The surface covered by the binder was a largely helical face of the CRISPR system Cms protein Csm2 from Armatimonadota, where charged side chains lay among exposed hydrophobic ones. The binder was a 72-residue minibinder with two main helices joined by a loop. Every structure and binding outcome described here was computed, not measured.

The target, possibly a single domain of the protein: MNQQRRDDRGGRPPHQGGQQPQSAVNYQAMTDYFDEKGNLRKDVFVKWPKEIADNIRVSRTNMRRAFDLVSSMNFRIKMGEDRQAVLSSGIGSLHRFAQYQAGRDRTWDEAKRFIHPHCEAVLKDDKNFEGFYQLFQSVMAYLRR

The starting binder: MDDDISSLSEAQQKIYRLYKRLRNKAEDAFDDSEDYDTDDEDDPAAYVAVFNYIDELQDFLIKYLKKSEASQ

Each mutant was compared with the parent, the best design up to that point. Substitutions always refer to the binder.

Following K20P+R23K, the complex was predicted to be less stable. Both original residues had formed salt bridges with target D68. Proline made no steady contact, and the new lysine hydrogen-bonded to target S71 instead. Proline may also have disturbed the first helix, but the two effects could not be separated. The starting design remained the parent.

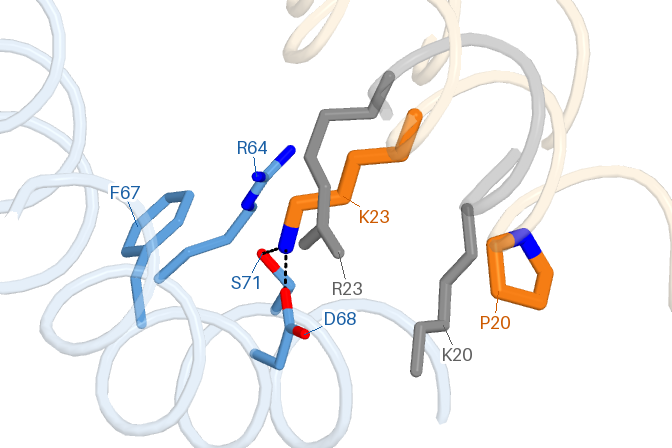
K20P+R23K near target R64, F67, D68 and S71, with old side chains in gray, new ones in orange and target residues in blue. Here and below, any dashes link polar atoms that lie close in one sampled model; a bond that most other predictions lack is treated as absent in the text.

The predicted effect of Y16S+Y47W on binding was a reduction. Binder Y16 had hydrogen-bonded to the backbone of target D68 and S72 and lain against S71, S72 and F75; serine kept only F75. Tryptophan at 47 touched target A141 but no longer M140, and the binder shifted. Either substitution could have been responsible, and neither was kept.

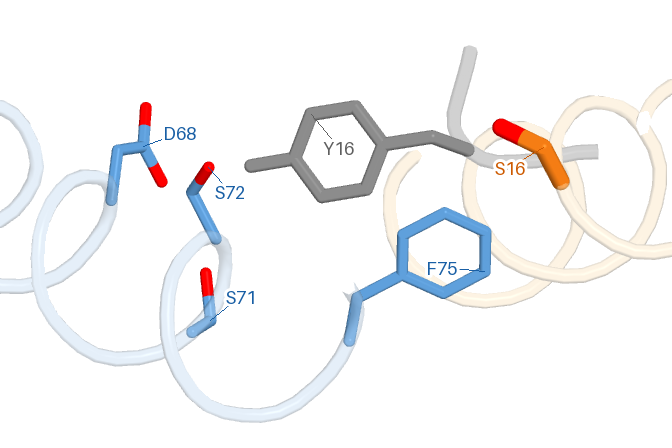
Y16S with target D68, S71, S72 and F75.

R23E+Y47S appeared to impair binding in the model. Reversing the charge at 23 removed the salt bridge to target D68, and the glutamate met target F67 and Q137 in a shifted pose. Serine only grazed target A141, where tyrosine had covered both M140 and A141. Lost charge pairing and lost bulk were both plausible causes, and the parent stood.

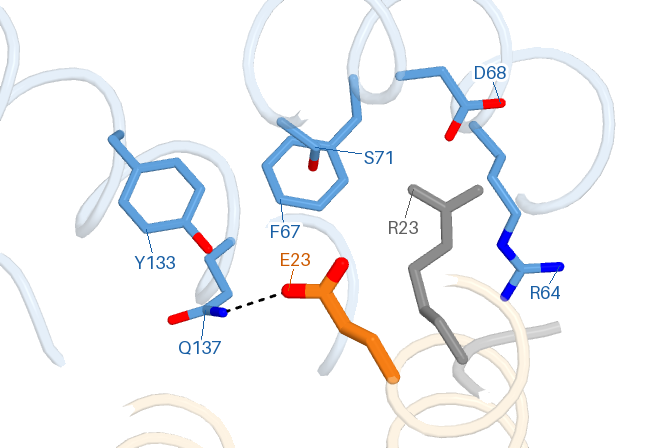
R23E with target R64, F67, D68, S71, Y133 and Q137.

With K20F, the predicted hold on the target was tighter. Phenylalanine gave up the salt bridge to target D68 and rested against D68, S71 and S72, while binder Y19 gained contact with target F75. Covering this patch with a ring was apparently worth more than an exposed charge pair, so the earlier K20P mutant probably suffered from more than losing that bridge. K20F became the parent.

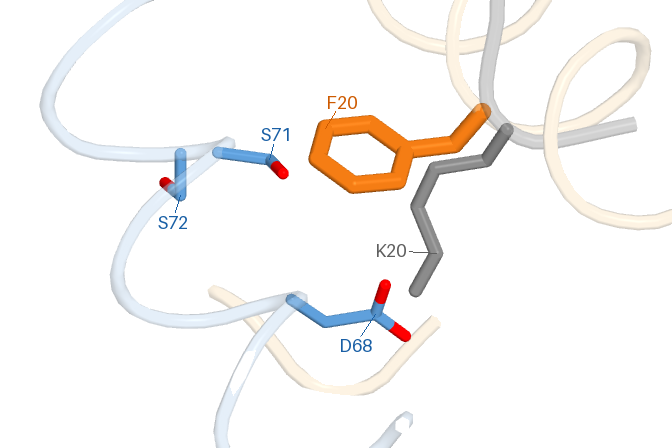
K20F with target D68, S71 and S72.

Following Y36L+Y47Q, the modelled complex was far less stable. Binder Y36 had hydrogen-bonded to the backbone of target A141, and Y47 had lain on M140 and A141. The mutant could not be placed on the target with confidence, so its contacts offered no explanation. Removing both rings may have unseated this end of the interface. The pair was dropped.

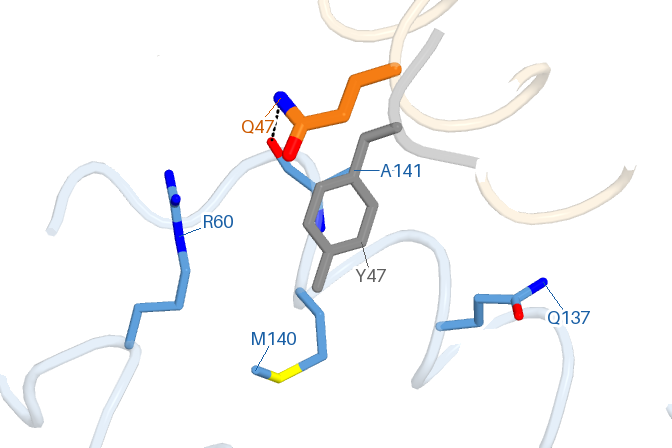
Y47Q with target R60, Q137, M140 and A141.

For D39L+F51I, the computed effect on binding was a large reduction. Leucine in the loop lost the aspartate's salt bridges to target K50 and R144 and found no steady partner. Isoleucine, in the second helix, settled against target Q137, which phenylalanine had only brushed. Binder D28 also lost its bridge to target R64. The parent was retained.

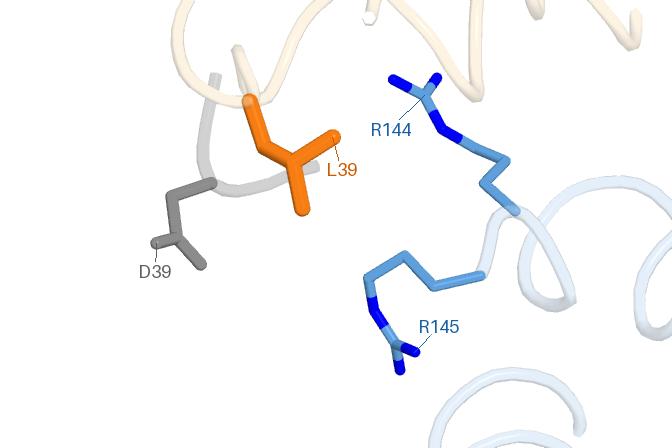
D39L near target R144 and R145, with the old binder laid onto the new pose.

I15V appeared to leave predicted binding about the same. Valine, one carbon smaller, still touched target F75, suggesting that either branched hydrophobic side chain could serve there. The parent kept isoleucine.

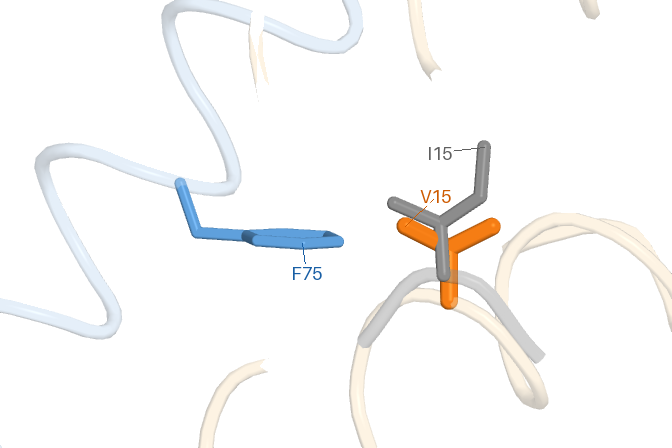
I15V with target F75.

D39S made the predicted hold neither tighter nor looser, and was not adopted. Serine, like leucine before it, lost the bridges to target K50 and R144. They therefore seemed dispensable, and the large drop with D39L+F51I more likely came from leucine itself, from F51I or from their combination.

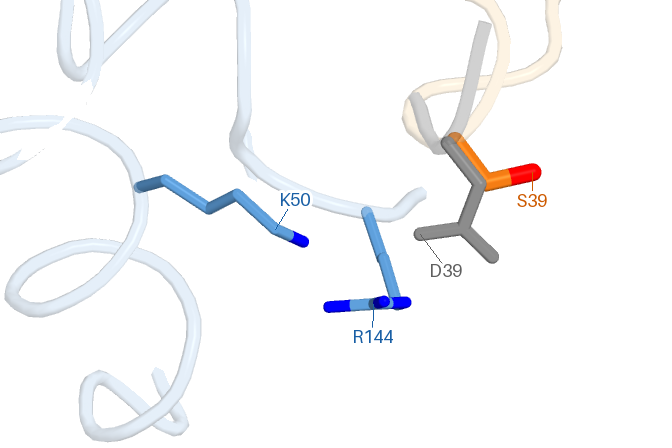
D39S with target K50 and R144.

Following L8Y, the complex was predicted to be far more stable. Leucine, just ahead of the first helix, had made only glancing contact with target F75 and E81. Tyrosine lay against F75, M79 and E81 and hydrogen-bonded to E81. A ring with a polar tip seemed well matched to a hydrophobic patch edged by a carboxylate. L8Y joined K20F in the parent.

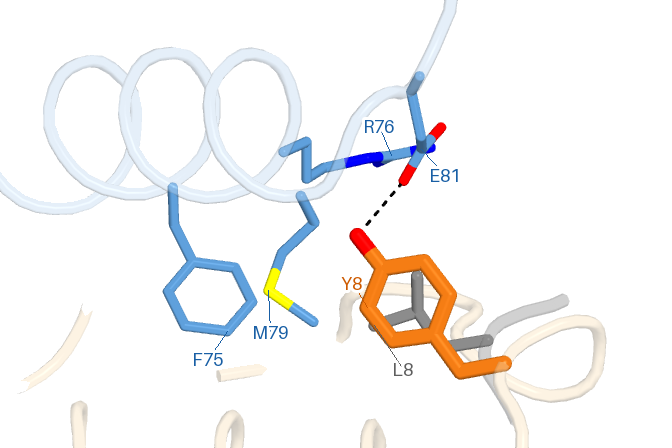
L8Y with target F75, R76, M79 and E81.

The modelled effect of P44W+V48H on binding was a large reduction. Proline had sat on target A141 and Y142; tryptophan left A141, reached F45 and V46, and hydrogen-bonded to Y142. Histidine leaned on target S138, which valine had scarcely reached. The new contacts did not explain the drop, although binder D31 lost its bridge to target R64, and added bulk may have unsettled the second helix. Both substitutions were discarded.

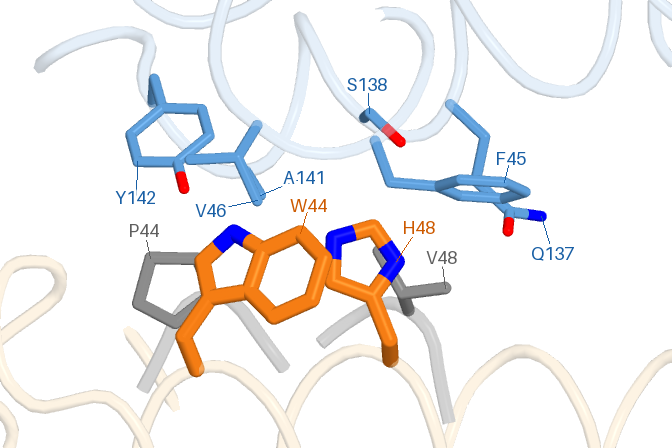
P44W+V48H with target F45, V46, Q137, S138, A141 and Y142.

E27Y+Q58R appeared to improve predicted binding. In the parent, glutamate had simply rested against target R64, whereas tyrosine spread over R64, F67 and D68, with a backbone hydrogen bond to R64 and another hydrogen bond to D68. Arginine at 58 stayed on target F75 but lost glutamine's hydrogen bond to its backbone and brought positive charge near K78. The contacts made tyrosine the likelier contributor, but neither was tested alone. Both entered the parent.

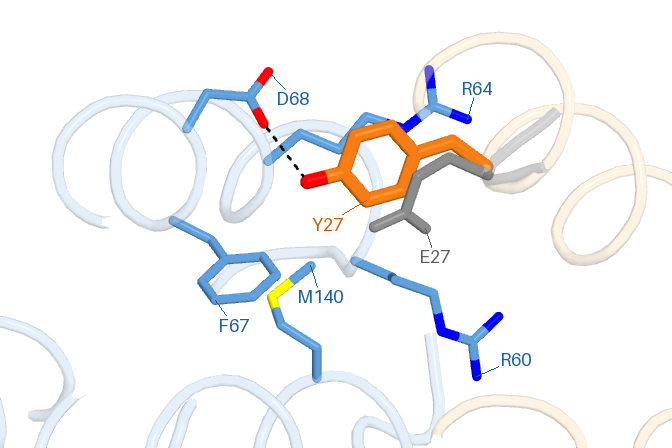
E27Y with target R60, R64, F67, D68 and M140.

With N24Y, the computed hold was essentially unchanged. Asparagine had hardly reached target D68, while tyrosine pressed against it and formed a hydrogen bond. Binder Y27, however, stopped packing against D68, so the rings may have been competing for one partner. N24 stayed.

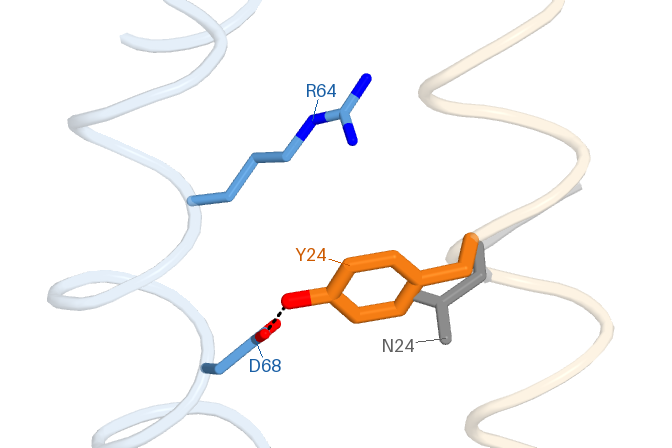
N24Y with target R64 and D68.

Following Y47F+R58I, the modelled complex was about equally stable. Phenylalanine preserved tyrosine's contacts with target R60, M140 and A141, suggesting that the hydroxyl mattered little. Isoleucine kept target F75 and removed the like charge beside K78, but binder R23 lost its bridge to target D68. Gains and losses may have cancelled, and the parent was unchanged.

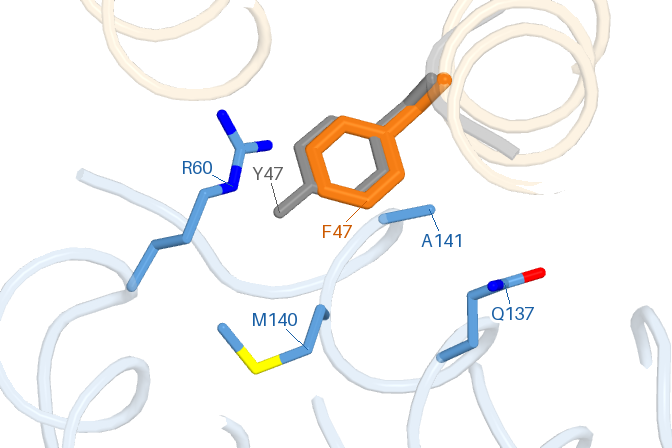
Y47F with target R60, Q137, M140 and A141.

The predicted effect of Y19H was neutral. Histidine lay against target F75 as tyrosine had, so a smaller ring seemed adequate. Binder R23 traded its bridge to target D68 for a hydrogen bond to Y133. The substitution was not carried forward.

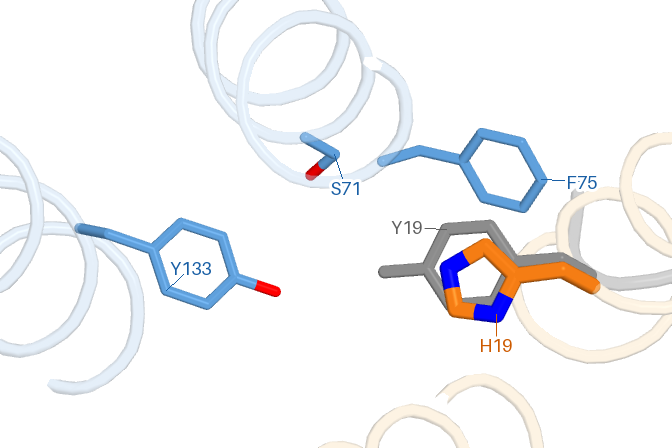
Y19H with target S71, F75 and Y133.

Q12M appeared to make little difference to modelled binding. Methionine kept glutamine's contact with target M79 and added F75, perhaps to no benefit because other binder residues already covered that patch. Glutamine was retained.

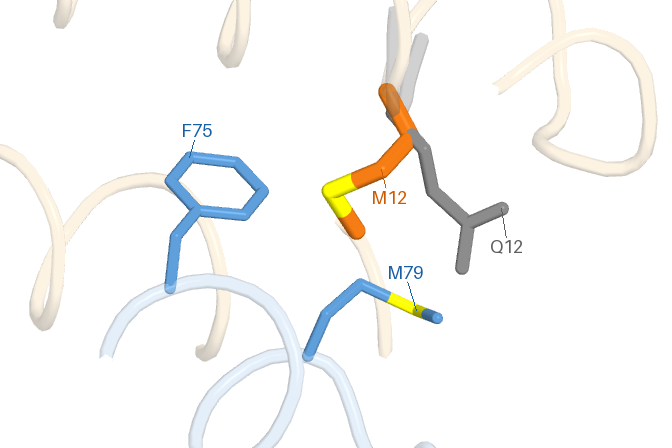
Q12M with target F75 and M79.

Y36F left the predicted hold much as it was. Phenylalanine stayed against target R60 but lacked the hydroxyl to bond with the backbone of A141, so that bond seemed expendable. The parent kept tyrosine.

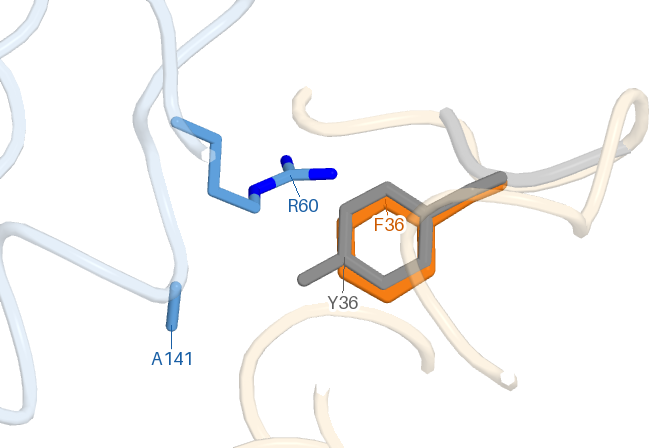
Y36F with target R60 and A141.

The best design overall was L8Y+K20F+E27Y+Q58R, which had a confidently modelled interface and was predicted to bind far better than the starting binder.

Its sequence: MDDDISSYSEAQQKIYRLYFRLRNKAYDAFDDSEDYDTDDEDDPAAYVAVFNYIDELRDFLIKYLKKSEASQ

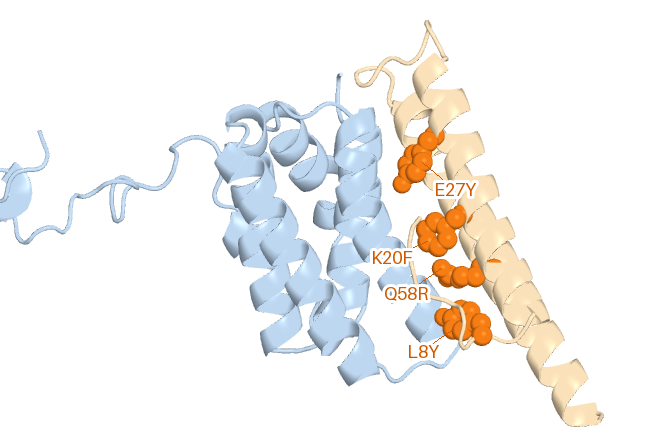
The final complex, with the target in pale blue, the binder in pale orange and side chains that differ from the start as orange spheres.

Above all, the predictions favored aromatic side chains along the target helix running from R64 to M79. These were tyrosine at binder position 8 for target F75, M79 and E81, phenylalanine at 20 for target S71 and S72 and, less certainly, tyrosine at 27 for target R64, F67 and D68. Binder positions 12, 15, 16, 19, 58 and 62 completed the cover of target F75 and M79, with similar side chains tolerated at 15 and 19. The best design also kept R23 paired with target D68, and D28 and D31 facing the target's arginines R60 and R64.

At the other end, the predictions favored tyrosine or phenylalanine at binder positions 36 and 47, against target R60, M140 and A141, while the acid at 39 was optional. Extra contacts at 12 and 24 brought no predicted gain. The substitutions to avoid were all seen in pairs, so their individual blame remained uncertain: proline at 20, serine at 16, lysine or glutamate at 23, leucine at 36 or 39, isoleucine at 51, bulkier residues at 44 and 48, and tryptophan, serine or glutamine at 47.